# Side-chain changes in a minibinder against a CBS domain-containing protein

The target was a CBS domain-containing protein from unclassified Euryarchaeota.

Target sequence: MMPDLEEIPRLRKALGLTQTAIARLASVSQSTIVKIEKRQMNPSYDSVRRIMNALQAELKRQEKKALVEQIQSRKVQYVEAKLPLETAVDEMRRWKFSQMPVMHNGHPVGSISDKVINNLILSGRDPKDLARIRVDEVMEPAFPQVDAKAPVELAAGLLRHYDAVLVTSKGEVTGIVTKSDLMKLL

Starting binder sequence: DKVTHILRLPLENADVSKRVARRIKKRFGSRIYAIINVNMKEIEITFEVEPRDGETEEEQEALAEEVKEYLRELVPKLQKEHAEAEAANN

Structure prediction before any mutation:
Amino acid sequence: MMPDLEEIPRLRKALGLTQTAIARLASVSQSTIVKIEKRQMNPSYDSVRRIMNALQAELKRQEKKALVEQIQSRKVQYVEAKLPLETAVDEMRRWKFSQMPVMHNGHPVGSISDKVINNLILSGRDPKDLARIRVDEVMEPAFPQVDAKAPVELAAGLLRHYDAVLVTSKGEVTGIVTKSDLMKLL
Amino acid sequence: DKVTHILRLPLENADVSKRVARRIKKRFGSRIYAIINVNMKEIEITFEVEPRDGETEEEQEALAEEVKEYLRELVPKLQKEHAEAEAANN
Repeated sequence: MMPDLEEIPRLRKALGLTQTAIARLASVSQSTIVKIEKRQMNPSYDSVRRIMNALQAELKRQEKKALVEQIQSRKVQYVEAKLPLETAVDEMRRWKFSQMPVMHNGHPVGSISDKVINNLILSGRDPKDLARIRVDEVMEPAFPQVDAKAPVELAAGLLRHYDAVLVTSKGEVTGIVTKSDLMKLL
Repeated sequence: DKVTHILRLPLENADVSKRVARRIKKRFGSRIYAIINVNMKEIEITFEVEPRDGETEEEQEALAEEVKEYLRELVPKLQKEHAEAEAANN
């Protein structure tokens, strides 16, 4: 599928590349880059493929150099593991979160999502039974933690499988990284 | 004071950590609260056994050792499976 050509100048500029630099990396002429960005030509599939591959390779290279602490979101909201599920529902509704970390003894030990809550509601259980369920009885596994000085590449790899990654410094959670936080590199 | 157990194992691919986390939850449920820390070389699993009424310290320690033995077998197995899947895609 051909990418949106407007992405080429946006990604190039976000990565700090000159038109000459991306031309060299993609093995196309600099004038080709200029014409594509000015919409003065219809580029061949091969030219677009080479340009996009070069941009993606540079993005991956920069992810390896950036540190997780540089992109983290520092405000992390939690729910307590031993509290009733209703408390988690109320907090998620109040803050409009689709998921939250779950705490026990000051440590994030699980996660809860609207998907889990919806599955319980759709199970046909009596609402009174749902009110007695604790968060830790239905929570999913915790988001993994990485050190604040870890490369973004590590967090990016984890985000293929987790909805979030928690960031630690000196043994304390300092923030959270999601896929949208990875966009801060662009 | 609850006893904190720490197990550190080599980790070659961060993708494996979610499968480890899910297997802990599936096997041990709420008997184990686990924290997973990942860096470029290791998975560190820090966990506590949730006590039951009448359970001795010896019984709790036995469960902790069961968790460690399970993870020592599981993590290398999952990494091998991951590496084999990667090789098959080449």

All structures and outcomes here were computed, and none has been tested in the laboratory.

## Round 1

S17G + V38T made predicted binding much weaker than that of the starting design. In the binder's first helix, S17 had made a backbone hydrogen bond to target Y162, while V38 in its second strand had paired backbones with target Q145. The variant could not be placed reliably. Glycine may have loosened the helix, or threonine may have been too polar.

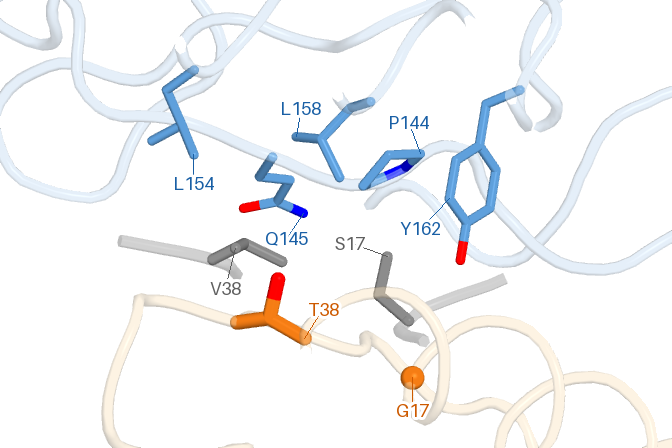
S17G + V38T near target Q145, L154 and Y162, with old side chains gray, new ones orange and target residues blue. In every panel, a dashed line is a polar contact in that particular model; only those that persist from model to model count as bonds in the text.

## Round 2

With D15L + K18S + K25H, predicted binding was far weaker. Binder D15 had formed a salt bridge with target R160, and binder K18 and K25 had hydrogen-bonded to the target backbone at H161 and D136, respectively. No dependable pose emerged, perhaps because leucine has no charge and the other replacements lack lysine's reach.

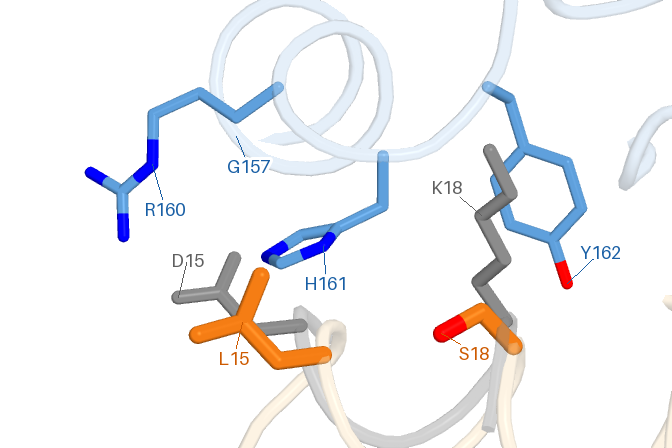
D15L and K18S beside target R160, H161 and Y162.

## Round 3

D15I + R22G + I36V gave much weaker predicted binding. The binder gave up the charge facing target R160, gained a helix glycine near target P141, and shortened a strand residue paired with target Q145. Its placement became uncertain, and the effects could not be separated.

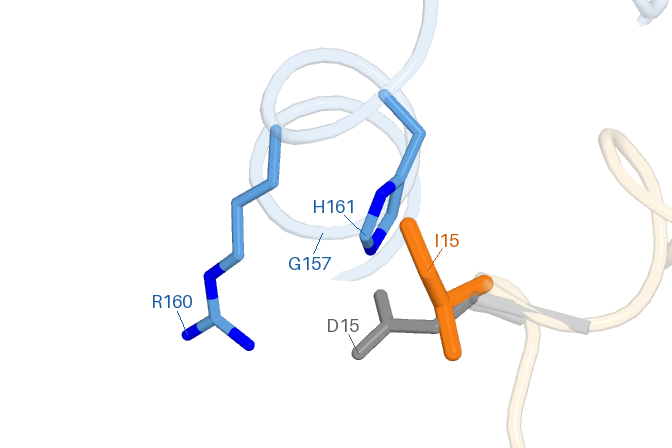
D15I, laid onto the parent's pose, near target R160 and H161.

## Round 4

Predicted binding was weaker after D15S + I36N. Serine could not reproduce the salt bridge to target R160, and asparagine, a poorer strand former than isoleucine, may have disturbed the pairing with target Q145. There was no trustworthy pose to confirm either idea.

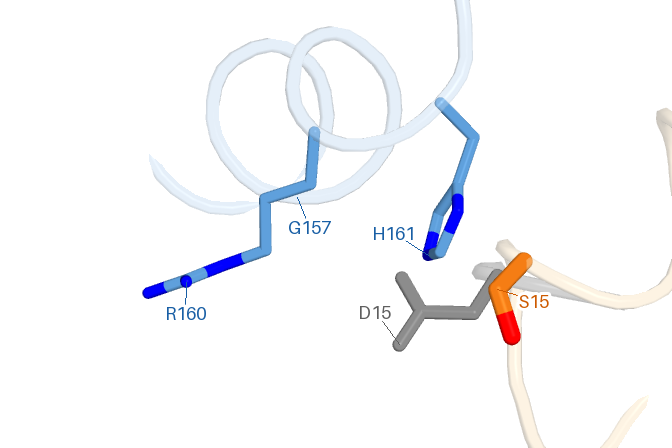
D15S alongside target G157, R160 and H161.

## Round 5

K2R + A21T + E50D left predicted binding far weaker, so the starting design remained the parent sequence. Binder K2 had hydrogen-bonded to target H104, A21 had rested against target P141, and E50 had formed a salt bridge with target K82. Though conservative, the changes left the binder without a clear position. Threonine may have crowded the proline, or aspartate may have fallen short of the lysine.

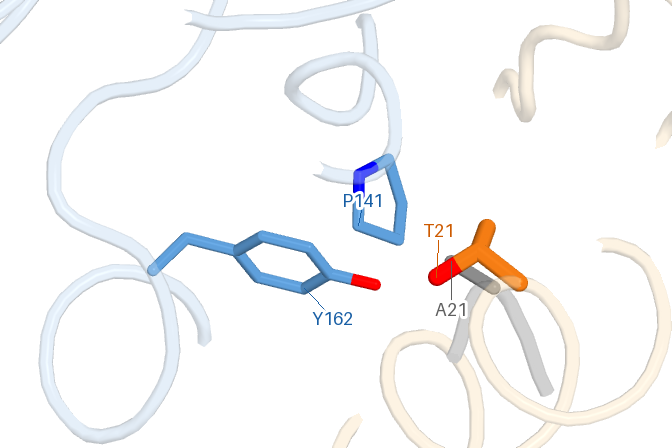
A21T near target P141 and Y162.

## Round 6

A14V + S17L made predicted binding much stronger, and the variant became the parent sequence. Where binder A14 had touched target L158, valine also reached G157. Binder L17 kept the backbone hydrogen bond to target Y162. Extra nonpolar surface on the first helix may have outweighed the loss of hydrogen bonds to target K82, H104 and the D136 backbone, but neither change was tested alone.

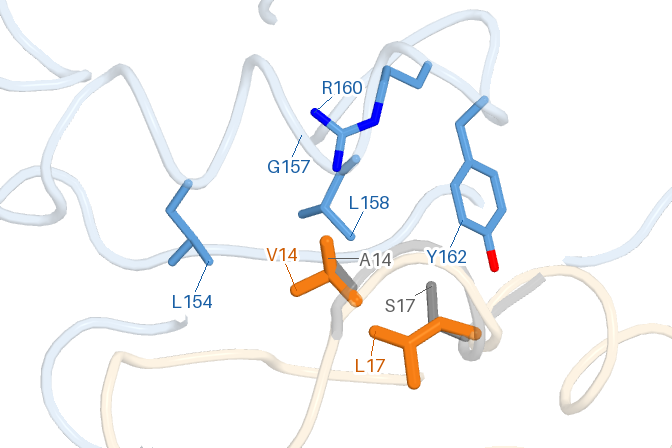
A14V + S17L near target G157, L158 and Y162, with the old binder laid onto the new pose.

## Round 7

After R8K + V14A + L17S, predicted binding was much weaker. Binder position 8, in the first strand, had no lasting target contact in either form. The reversions restored some polar contacts, but binder residue 14 lost target G157 and binder V38 lost target L154, suggesting that the packing was worth more here.

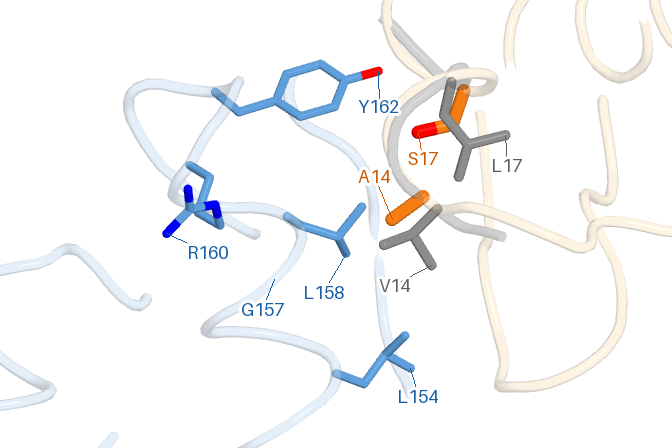
V14A and L17S beside target L154, L158 and Y162.

## Round 8

V14A + E57S + E61R produced far weaker predicted binding. The alanine only grazed target L158, and binder V38 lost its contact with that leucine too. Looser packing could have been responsible, although the changes in the second helix, away from the target, also made the binder more positive.

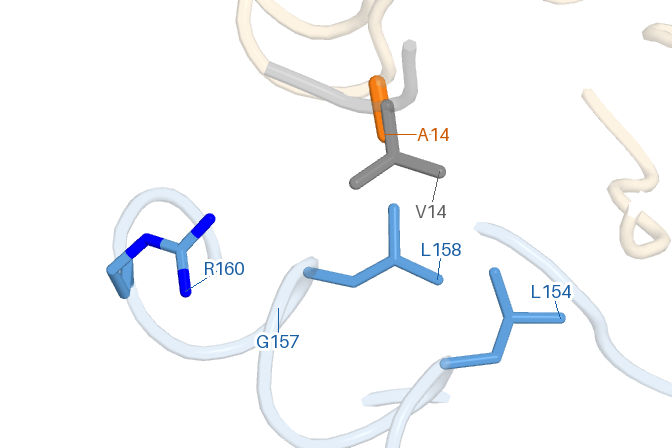
V14A near target L154, G157 and L158.

## Round 9

Predicted binding was stronger with V14A + A64M, which became the parent sequence. Binder A14 now lay against target H161 instead of G157 and L158. Binder L17 gained packing with target Y162, and K25 engaged target D136 and M139, while binder D15 lost its bonds to target R160 and H161.

Binder position 64, in the second helix, made no persistent target contact. Since V14A had also appeared in weaker variants, methionine may have helped indirectly, through the binder's own packing.

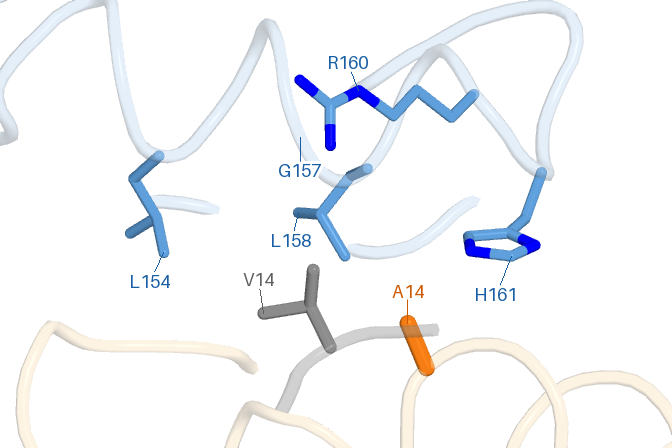
V14A alongside target G157, L158 and H161.

## Round 10

K25L + A34L + I35V led to weaker predicted binding. Binder L25 lay against target E140 and P141 but could not make lysine's hydrogen bond to target D136. Binder position 34 stayed marginal, while the shorter V35 only brushed target H107 and V109, where isoleucine had packed. The strand also lost some contact with target Q145, so it may have sat less snugly.

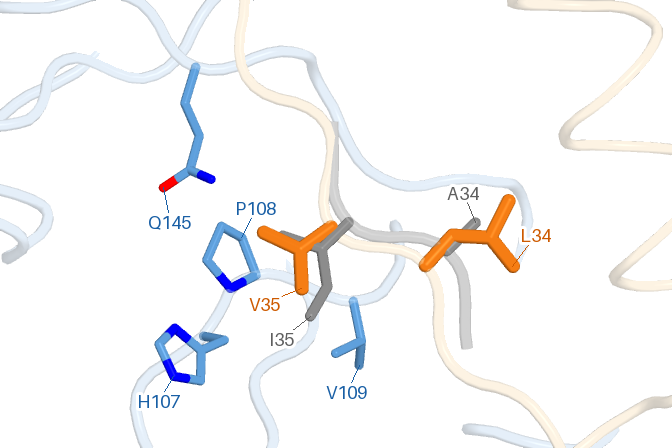
A34L and I35V near target H107, V109 and Q145.

## Round 11

With Y33R + I36V + V38M, predicted binding became much weaker. Binder Y33 had lain against target H104, V109 and M139 and hydrogen-bonded to K82 and D136. Binder I36 had covered target P144, and V38 had met target L154 and L158. The variant had no reliable pose, plausibly because the reshaped strand no longer matched these surfaces.

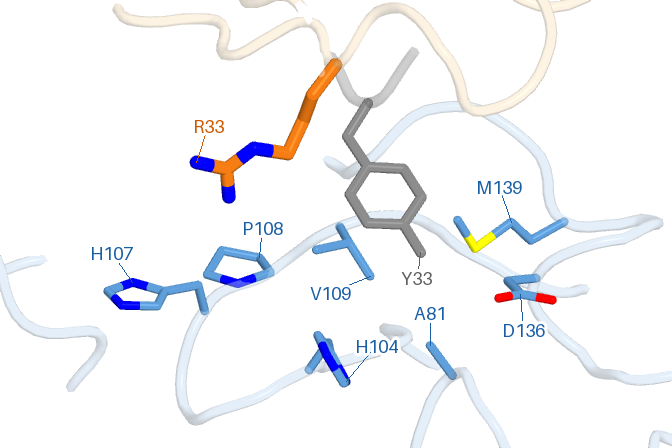
Y33R among target H104, V109, D136 and M139.

## Round 12

K25F + Y33W + N39W made predicted binding far weaker. Binder F25 and W33 still met target M139, but the hydrogen bonds from these positions to target D136 and K82 vanished. Binder W39 reached target R10, K13, A14 and D147, and binder R8 came close to the like-charged target K13. The added aromatic surface apparently did not compensate for the poorer polar fit.

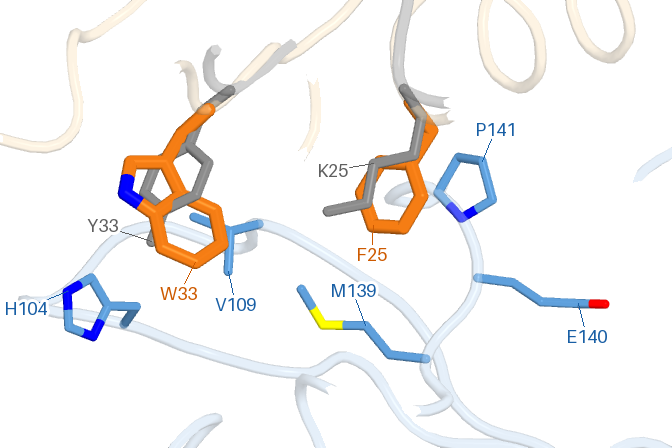
K25F and Y33W near target V109, M139 and P141, with the old binder laid onto the new pose.

## Round 13

Much weaker predicted binding followed K2W + D15L + I36H. Binder K2 and D15 had only skimmed the target in the parent sequence, whereas I36 had packed against target P144 and paired with Q145. That made the polar histidine a reasonable suspect, though the variant's position was too uncertain to tell.

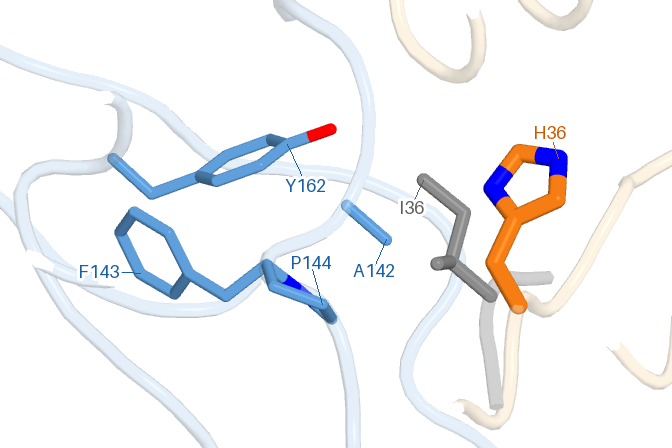
I36H beside target F143, P144 and Y162.

## Round 14

R22Q + Q79L left predicted binding essentially unchanged, and the parent sequence was kept. Binder Q22 leaned on target P141 as arginine had, suggesting that this contact needed no charge. Binder position 79, in the second helix, remained outside the interface.

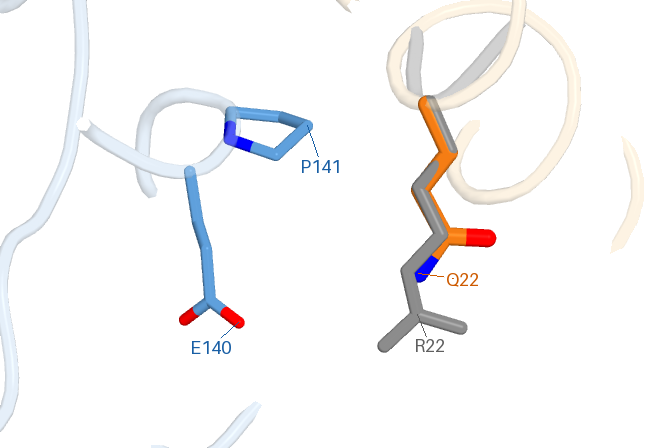
R22Q next to target E140 and P141.

## Round 15

Predicted binding held about level with K25A + E73Q, which was not carried forward. Alanine gave up the hydrogen bond to target D136 and the packing against M139, while binder position 73 had no regular target contact before or after. Binder K25 therefore seemed dispensable, unless E73Q masked its loss.

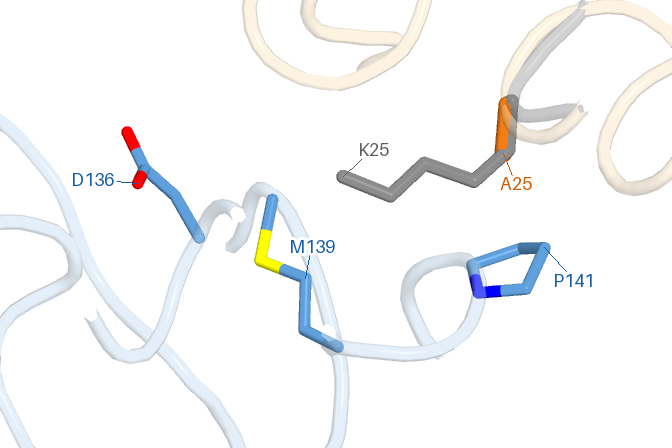
K25A near target D136, M139 and P141.

## Round 16

K18T + N37S + V38H resulted in much weaker predicted binding. Binder K18 had engaged target H161 and Y162, N37 had rested on target Q145, and V38 had packed against target L154 and L158. No convincing pose remained. The shorter side chains may have lost their reach, and histidine probably suited the leucines poorly.

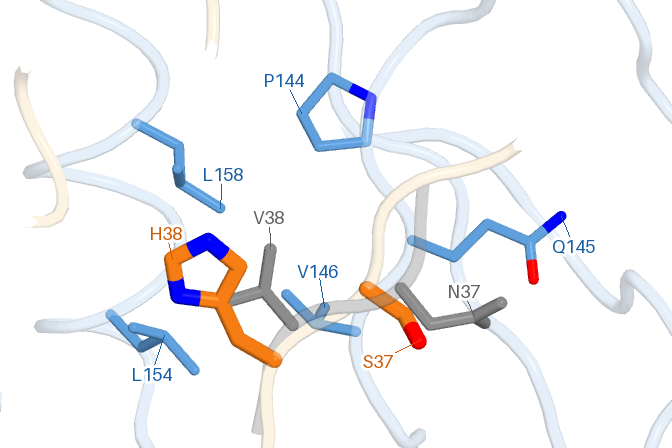
N37S and V38H beside target Q145, L154 and L158.

## Round 17

K2V + N13Q + L17S gave stronger predicted binding and a new parent sequence. Binder S17 hydrogen-bonded to target Y162 in place of leucine's packing, and binder I36 now packed against that ring. Binder D15 regained target H161, while R22 lost target P141 and I36 lost a hydrogen bond to target Q145.

The binder's loop residues V2 and Q13 made no sustained target contact. The rearrangement around target Y162 was thus the most visible explanation, but serine's contribution was not isolated.

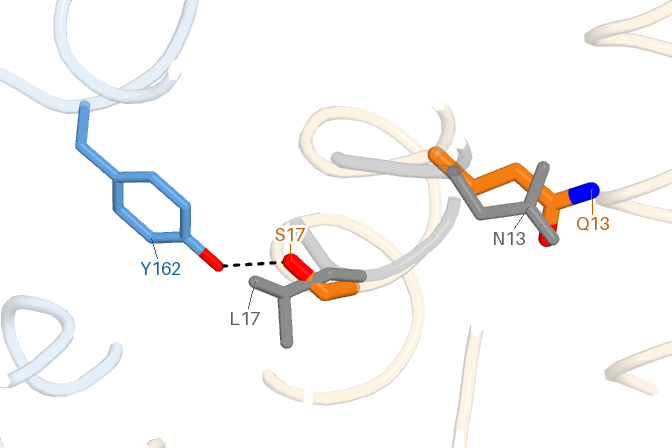
N13Q and L17S shown with target Y162.

## Round 18

After D1S + I32L, predicted binding was about the same, and the parent sequence stayed. Neither the binder's first residue nor its strand position 32 held a target contact before or after, consistent with the neutral result.

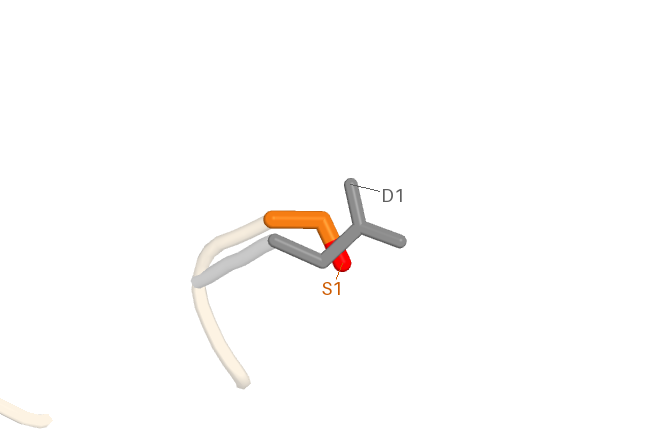
D1S, with no target residue close enough to be drawn.

## The resulting design and what the target favors

The best design came from round 17. Its predicted binding was much stronger than at the start, and its interface was modelled with confidence.

Final binder sequence: DVVTHILRLPLEQADVSKRVARRIKKRFGSRIYAIINVNMKEIEITFEVEPRDGETEEEQEALMEEVKEYLRELVPKLQKEHAEAEAANN

Because binder positions 14 and 17 had reverted, the net difference was K2V + N13Q + A64M. None of these new residues touched the target consistently, so direct contacts did not explain the gain. They may have acted through the binder's fold or positioning.

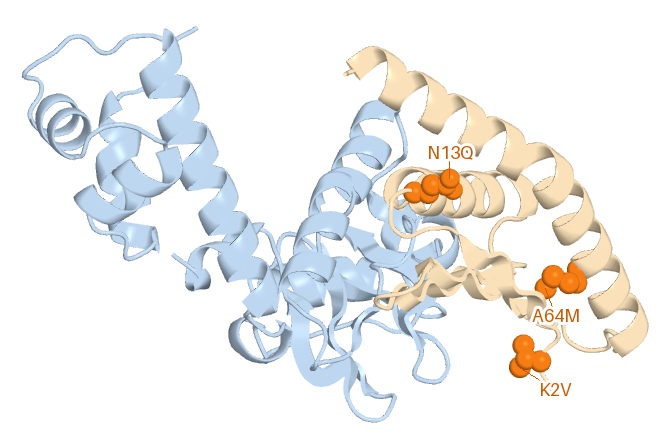
The final complex, with the target pale blue, the binder pale orange and side chains that differ from the start as orange spheres.

The predictions favored a binder strand that paired with target Q145 through the backbones of I36 and V38. Its side chains were best left branched and nonpolar: I35 against target H107 and V109, I36 against target P144 and Y162, and V38 against target L154 and L158. Binder L11 and M40 added cover over target L154. Binder Y33 combined ring packing with a hydrogen bond to target D136, and E50 supplied an acid for target K82.

In the binder's first helix, the favored arrangement placed A14, D15, S17 and K18 around target H161 and Y162, with a small A21 against target P141. The preferred residues at binder positions 14 and 17 appeared to depend on the surrounding sequence, while positions 22 and 25 tolerated losing their charge.

The predictions argued against helix glycines, several added aromatics at once, and replacing binder D15, K18, Y33, I36 or V38. Each was tried only alongside other changes, so these warnings apply most firmly to the combinations tested.